Interviewer: The target is a bacterial relaxase, with this sequence: MAKASTKQLENTKRLRYIRTLERFSKSITNYLFKADEITKDIFDKKVDNNLKYLTRTEKVHLYKGEYNDLEKLVEKIIAYRQGEETIETLKDALLYEANQIEKSMNQRRYKKDKHSQDKFKEWE

The starting minibinder is: SGSDEEIIAELEEMIDELRRMIGRAYIAMARPDVSPEDQRDLRELAEILQRIVRILQRIIRRIRAQ

In silico complex, binder last:
Amino acid sequence: MAKASTKQLENTKRLRYIRTLERFSKSITNYLFKADEITKDIFDKKVDNNLKYLTRTEKVHLYKGEYNDLEKLVEKIIAYRQGEETIETLKDALLYEANQIEKSMNQRRYKKDKHSQDKFKEWE
Amino acid sequence: SGSDEEIIAELEEMIDELRRMIGRAYIAMARPDVSPEDQRDLRELAEILQRIVRILQRIIRRIRAQ
Repeated sequence: MAKASTKQLENTKRLRYIRTLERFSKSITNYLFKADEITKDIFDKKVDNNLKYLTRTEKVHLYKGEYNDLEKLVEKIIAYRQGEETIETLKDALLYEANQIEKSMNQRRYKKDKHSQDKFKEWE
Repeated sequence: SGSDEEIIAELEEMIDELRRMIGRAYIAMARPDVSPEDQRDLRELAEILQRIVRILQRIIRRIRAQ
């Protein structure tokens, strides 16, 4: 069986790392945003569970700014787990940052979709 | 005042950076293949960084209380 190229292996690892960061971030921010009642105990348990998956995923350099921002958010989620901030304070801080990342990703997706549309029109 | 606001903003940026460093330290020490010596050193590092965060937060509270 032919082995994947070094570049293909690296890209596969990068995608897995990004997915792990996305799952981590969504697990925490969905809880903080959607739960009827939030507590530090449950927040900490969710962080600890996601940390298990993160530490088993190989860290890879992230070139795109929005994925770097996602990585920064996850690092800060872990820091808040270890800190003494109230659940209300950490909720406000983390949801604000998560919303900024989502806005940045949507803006980037719009530009990509416009480029794809232009390419498609060229073939007509 | 405006000057106090600028000082607080810089201190809050420092706290943000320190939180990222704390998070990275806990990720590193939680990996299954890290040595006990490295775990101990990373834990000490994270604890020192947390103390610095608390000092900066105390300074911010004093500035706001003026």

Designer: Every structure and outcome here is a computed prediction, untested by experiment.

Interviewer: The first design changes the binder's Asp16 to His, Arg20 to Tyr, Tyr26 to Leu and Ala30 to Val. Does that improve predicted binding, or is it a liability?

Designer: It's a large liability, with no reliable pose predicted. These positions all lie on the first helix. Originally, Asp16 forms a salt bridge with the target's Lys76, Arg20 lies against its Lys72 and Lys76, Tyr26 meets its Gln82, and Ala30 its Leu51. Losing the charge pair could hurt, as could reshaping the packing, but the effects can't be separated.

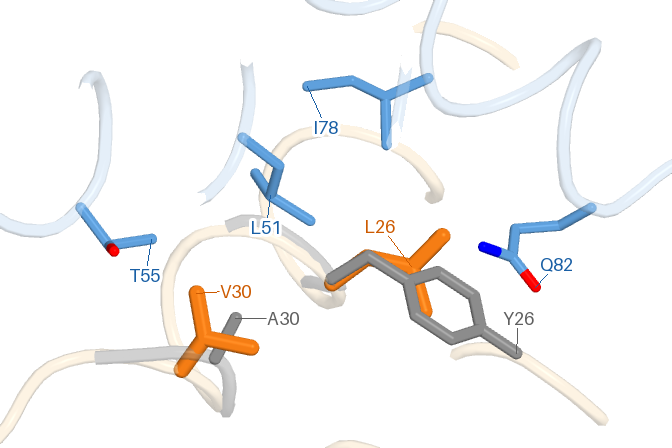
Ala30 to Val and Tyr26 to Leu, laid onto the earlier pose near the target's Leu51, Thr55, Ile78 and Gln82, with old side chains gray, new ones orange and target residues blue. In every panel, a dashed line is a polar contact in that particular model; the text follows the consensus of the predictions, so the two can differ.

Interviewer: Is a variant with Pro32 to Val and Gln50 to Thr worth pursuing?

Designer: No, it's predicted to bind worse. The binder's Pro32, in the loop, grazes the target's Thr55, while Gln50, on the second helix, grazes the target's Gln82. Neither replacement keeps a steady contact. Such light touches explain little, though losing proline's rigidity might loosen the loop.

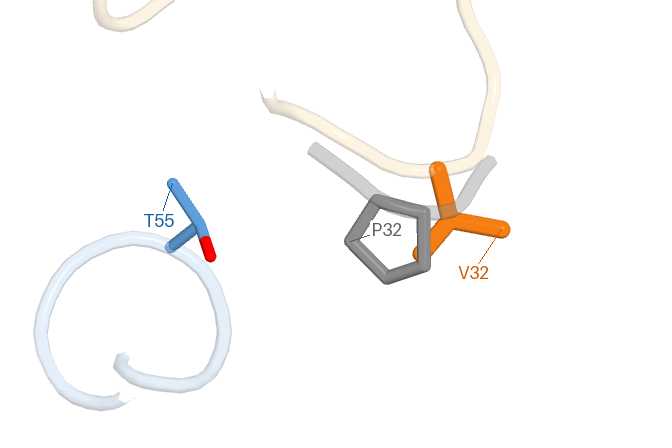
Pro32 to Val beside the target's Thr55.

Interviewer: With Arg19 to Lys, Gly23 to Arg, Arg54 to Tyr and Gln57 to Met, would you expect a stronger or weaker binder?

Designer: Much weaker, and the prediction settles on no pose. In the incumbent, still the starting design, Arg19 rests on the target's Lys76, Ala79 and Tyr80, hydrogen-bonds to that tyrosine and pairs with its Glu85. The binder's Gln57 also hydrogen-bonds to Glu85, a role methionine fills poorly, while Arg54 only brushes the target's Glu84. Gly23 sits just off the target's Glu75, Ile78 and Ala79, where arginine may not fit.

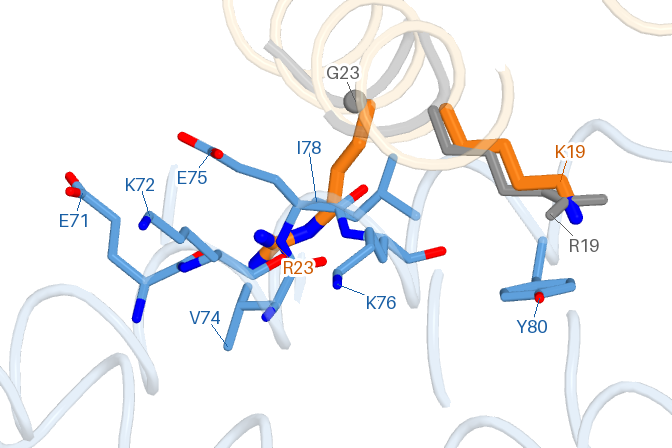
Arg19 to Lys and Gly23 to Arg, laid onto the earlier pose near the target's Glu75, Lys76, Ile78 and Tyr80.

Interviewer: Do Arg19 to Trp, Ile27 to Asn, Gln50 to Thr and Gln57 to Asn leave binding unchanged?

Designer: No, predicted binding falls sharply, without a dependable pose. The binder's Ile27 normally nestles against the target's Leu54 and Ile78, a hydrophobic patch ill suited to polar asparagine. Tryptophan also gives up Arg19's salt bridge, and the shorter Asn57 may not reach the target's Glu85. Any of these could contribute.

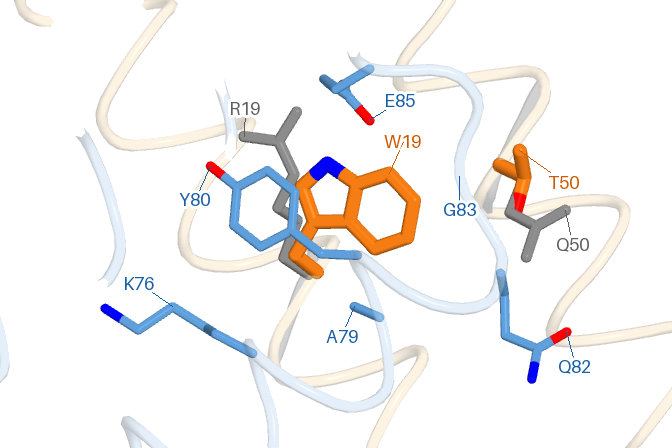
Arg19 to Trp and Gln50 to Thr, laid onto the earlier pose near the target's Lys76, Tyr80, Gln82 and Glu85.

Interviewer: Do Arg20 to Lys, Tyr26 to Met, Ile27 to Val and Pro32 to His help or hurt?

Designer: They hurt predicted binding badly, leaving no convincing placement. Lysine keeps the positive charge near the target's Lys72, methionine removes the ring against its Gln82, and valine offers less to its Leu54 and Ile78. With the loop proline gone too, several modest losses may add up.

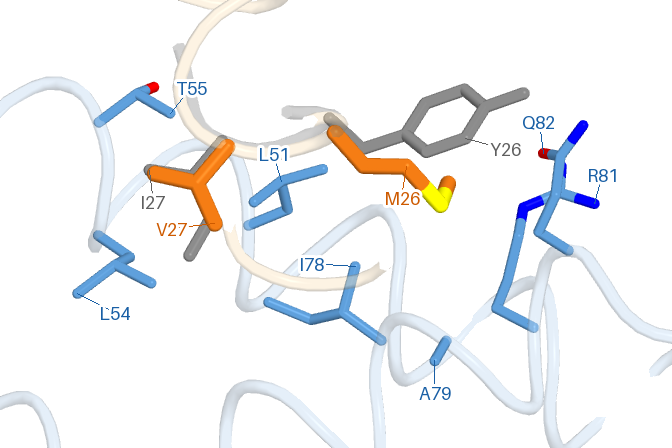
Ile27 to Val and Tyr26 to Met near the target's Leu51, Leu54, Ile78 and Gln82.

Interviewer: Is Arg31 to Lys with Pro32 to Thr worth pursuing for binding?

Designer: No, it's modelled as binding worse. In the binder's loop, Arg31 leans on the target's Thr55 and hydrogen-bonds to its backbone. Lysine keeps the packing but loses that bond, and Thr32 makes no steady contact. Elsewhere, the binder's Arg54 gains a salt bridge with the target's Glu84, while its Arg24 comes near the like-charged target Lys59. Both designs that replace proline and keep a pose are worse, hinting that loop shape matters.

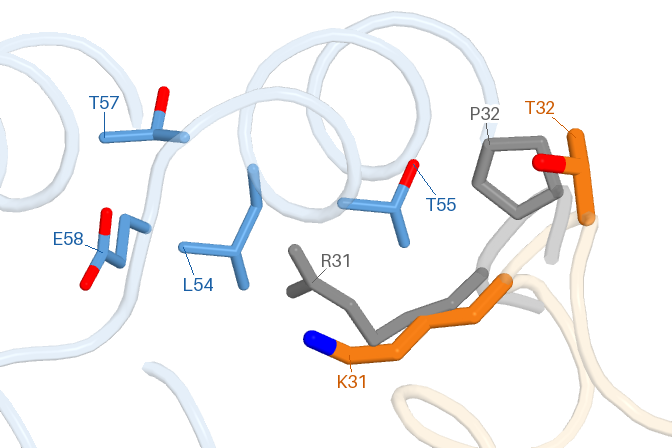
Arg31 to Lys and Pro32 to Thr near the target's Leu54, Thr55 and Glu58.

Interviewer: Would Ile7 to Arg with Arg19 to Tyr give a stronger or weaker binder?

Designer: Far weaker, by prediction, and it docks differently. The binder's Tyr19 lies against the target's Asp48, away from the Lys76, Ala79, Tyr80 and Glu85 that arginine engages. Position 7 has no steady target contact either way, although a charge replacing isoleucine could disturb the binder's own fold. Neither mutation can be blamed alone.

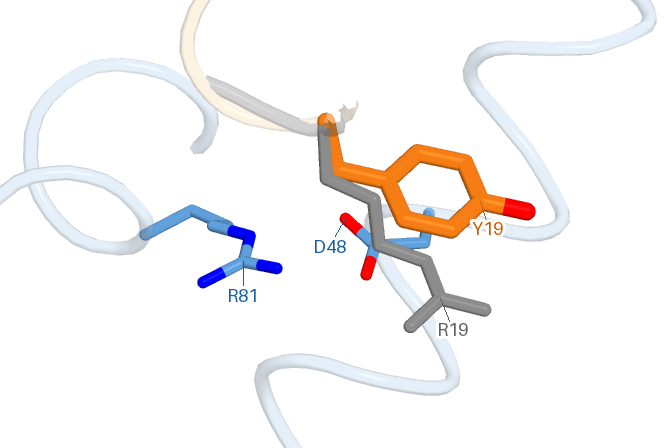
Arg19 to Tyr near the target's Asp48 and Arg81, with the old binder laid onto the new pose.

Interviewer: Is binding unchanged by Arg19 to Gln, Arg20 to Glu, Ile22 to Met and Gln57 to Trp?

Designer: No, computed binding drops steeply, and the pose is uncertain. Glutamate at 20 might suit the target's Lys72 and Lys76, but the target's Glu75 is also close. Meanwhile, the changes at 19 and 57 disturb the binder's grip on the target's Glu85, and flexible methionine replaces the Ile22 resting on its Ala79.

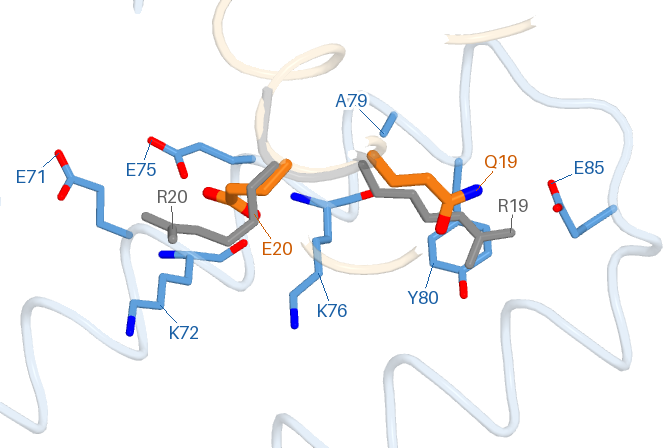
Arg19 to Gln and Arg20 to Glu, laid onto the earlier pose near the target's Lys72, Glu75, Lys76 and Glu85.

Interviewer: Are Arg24 to Tyr, Arg31 to Tyr, Pro32 to Tyr and Arg54 to Lys an improvement or a liability?

Designer: A major predicted liability, with no trustworthy pose. The binder's Arg24 forms a salt bridge with the target's Glu75, which tyrosine cannot reproduce. Adjacent rings in the loop may also crowd the target's Thr55. Lys54 keeps its charge, so it seems the mildest change.

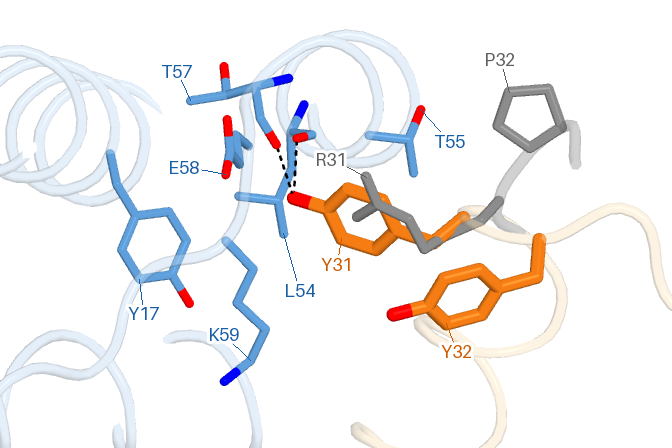
Arg31 to Tyr and Pro32 to Tyr near the target's Leu54, Thr55, Glu58 and Lys59.

Interviewer: Is the variant with Asp16 to Leu, Arg19 to Lys, Ile27 to Ala and Arg31 to Glu worth pursuing?

Designer: No, it's expected to bind far worse, and no clear pose emerges. Leucine cannot pair with the target's Lys76, alanine leaves its Leu54 and Ile78 less covered, and glutamate cannot donate a hydrogen bond to its Thr55 backbone. The damage is plausibly spread along the interface.

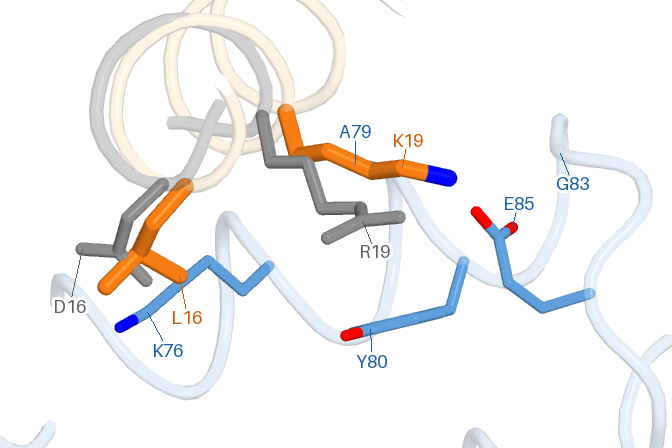
Arg19 to Lys and Asp16 to Leu, laid onto the earlier pose near the target's Lys76, Tyr80 and Glu85.

Interviewer: With Gln50 to Phe and Gln57 to Lys, would you call it stronger or weaker?

Designer: Stronger in the prediction, so both mutations carry forward in a new incumbent. On the binder's second helix, Phe50 lies against the target's Gln82 and Gly83, where glutamine hardly reached. Glycine leaves backbone exposed, which can suit a flat ring. Lys57 turns the hydrogen bond with the target's Glu85 into a salt bridge, and the binder's Arg54 pairs with the target's Glu84. Packing and charge may both help.

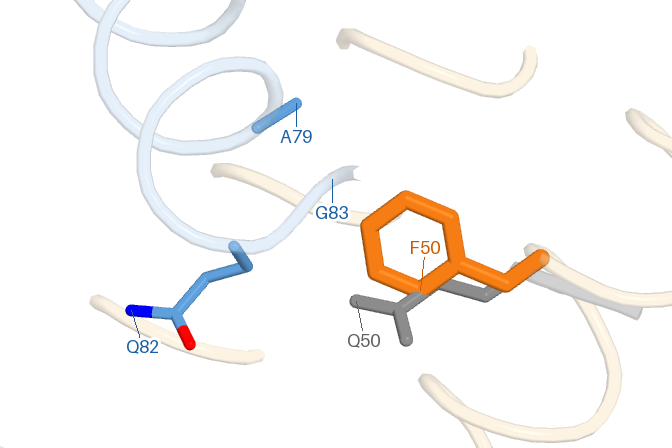
Gln50 to Phe beside the target's Ala79, Gln82 and Gly83.

Interviewer: From that incumbent, do Asp16 to Ser, Arg19 to Tyr, Arg20 to His and Lys57 to Gln leave binding unchanged?

Designer: No, modelled binding goes far down, with no settled pose. The binder gives up Asp16's salt bridge to the target's Lys76, along with the positive charges that Arg19 and Lys57 offer its Glu85. Losing these together may leave too little to orient the helices.

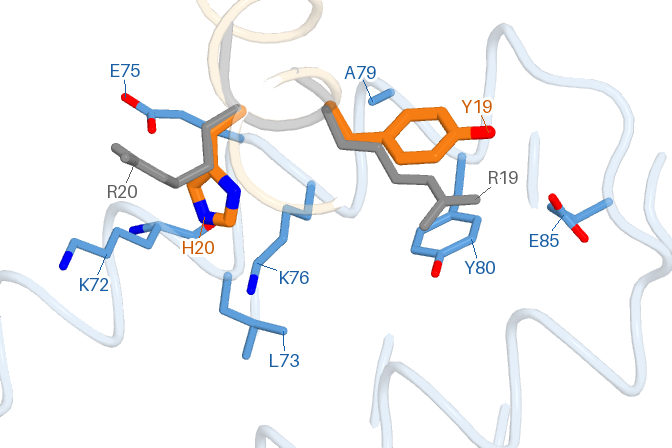
Arg19 to Tyr and Arg20 to His, laid onto the earlier pose near the target's Lys72, Lys76, Tyr80 and Glu85.

Interviewer: Do Arg20 to Tyr, Arg31 to Lys, Phe50 to Asp and Arg54 to Glu improve binding or harm it?

Designer: They're predicted to harm it greatly, and the placement is unreliable. Aspartate removes the ring covering the target's Gln82 and Gly83, and Glu54 puts a negative charge where arginine paired with the target's Glu84. Repulsion from that acidic loop is plausible, though the changes at 20 and 31 may contribute.

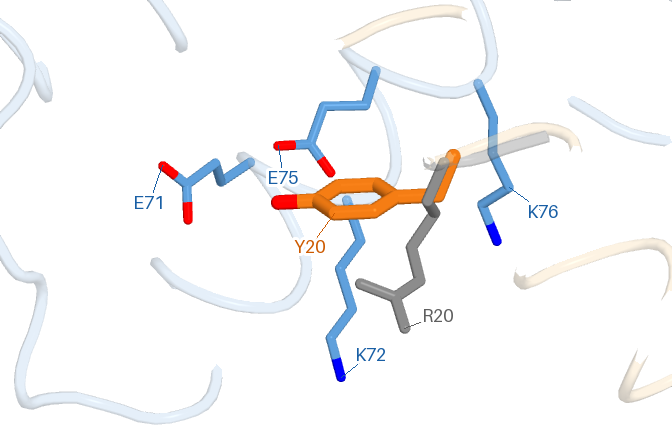
Arg20 to Tyr, laid onto the earlier pose near the target's Glu71, Lys72, Glu75 and Lys76.

Interviewer: Is a design with Arg19 to Tyr, Arg20 to Ile, Asp33 to Ser and Glu47 to Lys worth pursuing?

Designer: Yes, it's predicted to bind better and becomes the incumbent, keeping all these mutations. The binder's Tyr19 preserves the packing on the target's Lys76, Ala79 and Tyr80. It loses the hydrogen bond to Tyr80 and swaps the Glu85 salt bridge for a hydrogen bond. Ile20 rests on the target's Lys72 and Lys76 and now Glu75, probably favoring their carbon stems without bringing another positive charge. Positions 33 and 47 make no steady target contact before or after.

Tyr19 also appears in two much poorer designs, so context seems to matter. Unlike those, this one has Ile20, and Lys57 to supply the charge for the target's Glu85.

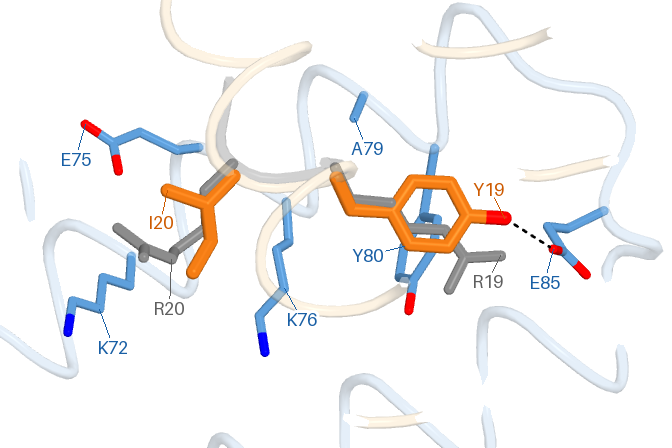
Arg19 to Tyr and Arg20 to Ile near the target's Lys72, Glu75, Lys76, Tyr80 and Glu85.

Interviewer: Would Asp16 to Ser and Tyr26 to Leu make this incumbent stronger or weaker?

Designer: Much weaker, as modelled, and in a different pose. The binder's Ser16 hydrogen-bonds to the target's Arg81, with the Lys76 salt bridge gone. Leu26 meets the target's Leu51 and Leu54 instead of Gln82. The original residues may help hold the helix in register.

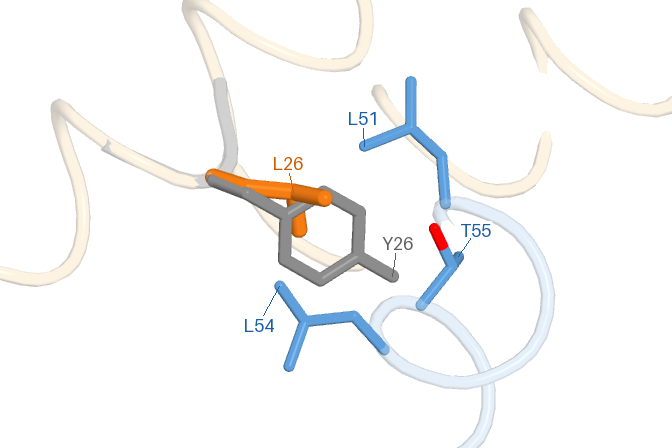
Tyr26 to Leu near the target's Leu51, Leu54 and Thr55, with the old binder laid onto the new pose.

Interviewer: Do Tyr19 to Val, Ile20 to Leu, Gly23 to Tyr and Phe50 to Gln leave binding as it is?

Designer: No, predicted binding falls a long way, with no credible pose. The binder loses its rings against the target's Tyr80 and Gly83, and position 20 changes shape. Tyrosine at 23 also puts bulk where glycine lets the helix approach the target's Ile78 and Ala79, so crowding is a reasonable suspicion.

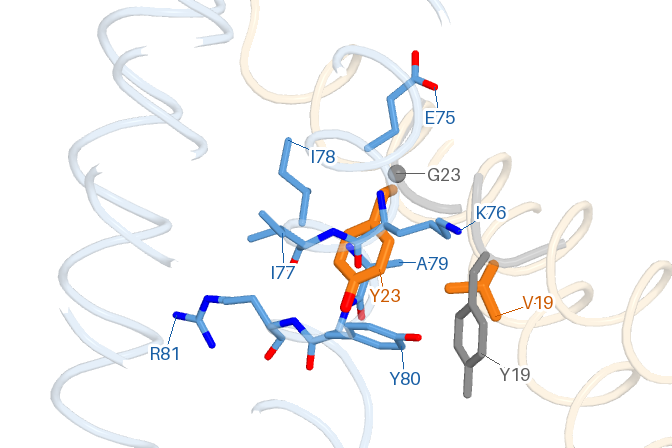
Gly23 to Tyr and Tyr19 to Val, laid onto the earlier pose near the target's Glu75, Ile78, Ala79 and Tyr80.

Interviewer: Does Asp16 to Asn with Ala30 to Ser improve binding, or is it a liability?

Designer: It's a large predicted liability, and the binder shifts position. Asn16 hydrogen-bonds to the target's Arg81 instead of pairing with its Lys76, and Ser30 leaves the target's Leu51 to hydrogen-bond with its Glu75. Asparagine keeps aspartate's shape, suggesting that charge matters, but polar serine could equally be unwelcome beside leucine.

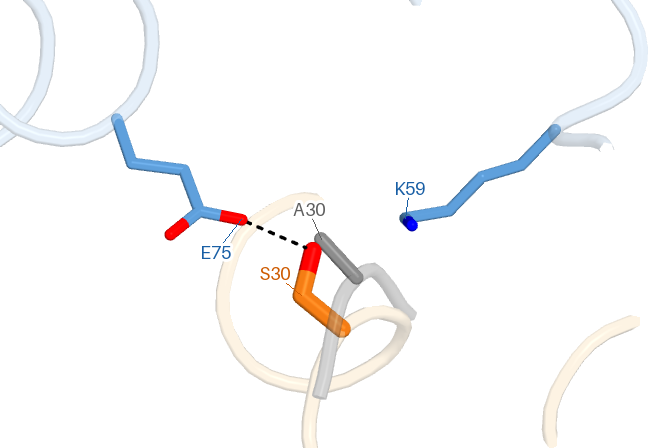
Ala30 to Ser near the target's Lys59 and Glu75, with the old binder laid onto the new pose.

Interviewer: Which design is best overall?

Designer: The incumbent carrying Arg19 to Tyr, Arg20 to Ile, Asp33 to Ser, Glu47 to Lys, Gln50 to Phe and Gln57 to Lys. It's predicted to bind far better than the start, with a confidently modelled interface. Its sequence is: SGSDEEIIAELEEMIDELYIMIGRAYIAMARPSVSPEDQRDLRELAKILFRIVRILKRIIRRIRAQ

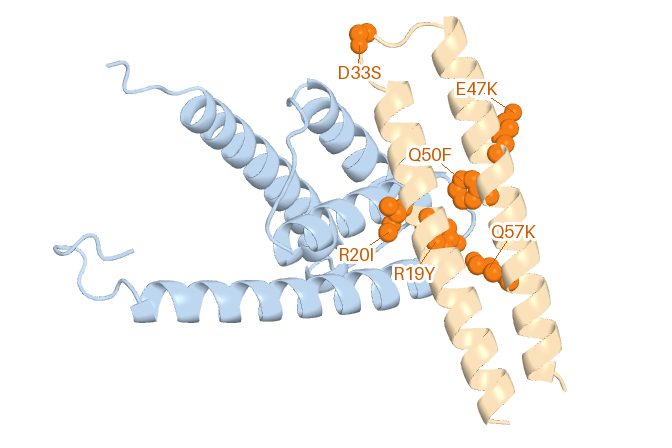
The final complex, with the target pale blue, the binder pale orange and side chains that differ from the start as orange spheres.

Interviewer: What does this target want from a binder?

Designer: The predictions favor close packing supported by complementary charges. On the first helix, that means acidic Asp16 for the target's Lys76, basic Arg24 for its Glu75, and aromatic Tyr19 with branched Ile20 along its Lys72-to-Tyr80 stretch. The binder's Ile22, Ile27 and Ala30 give nonpolar cover to the target's Ala79, Leu54, Ile78 and Leu51, while Tyr26 meets its Gln82 and Arg31 its Thr55. On the second helix, they favor a ring at 50 over the target's Gln82 and Gly83, and a positive charge at 57 for its Glu85.

They discourage neutralizing binder position 16, adding bulk at 23, making 27 smaller or polar, replacing Pro32, or facing the target's acidic loop with acids. Since every design combines mutations, these preferences remain inferences.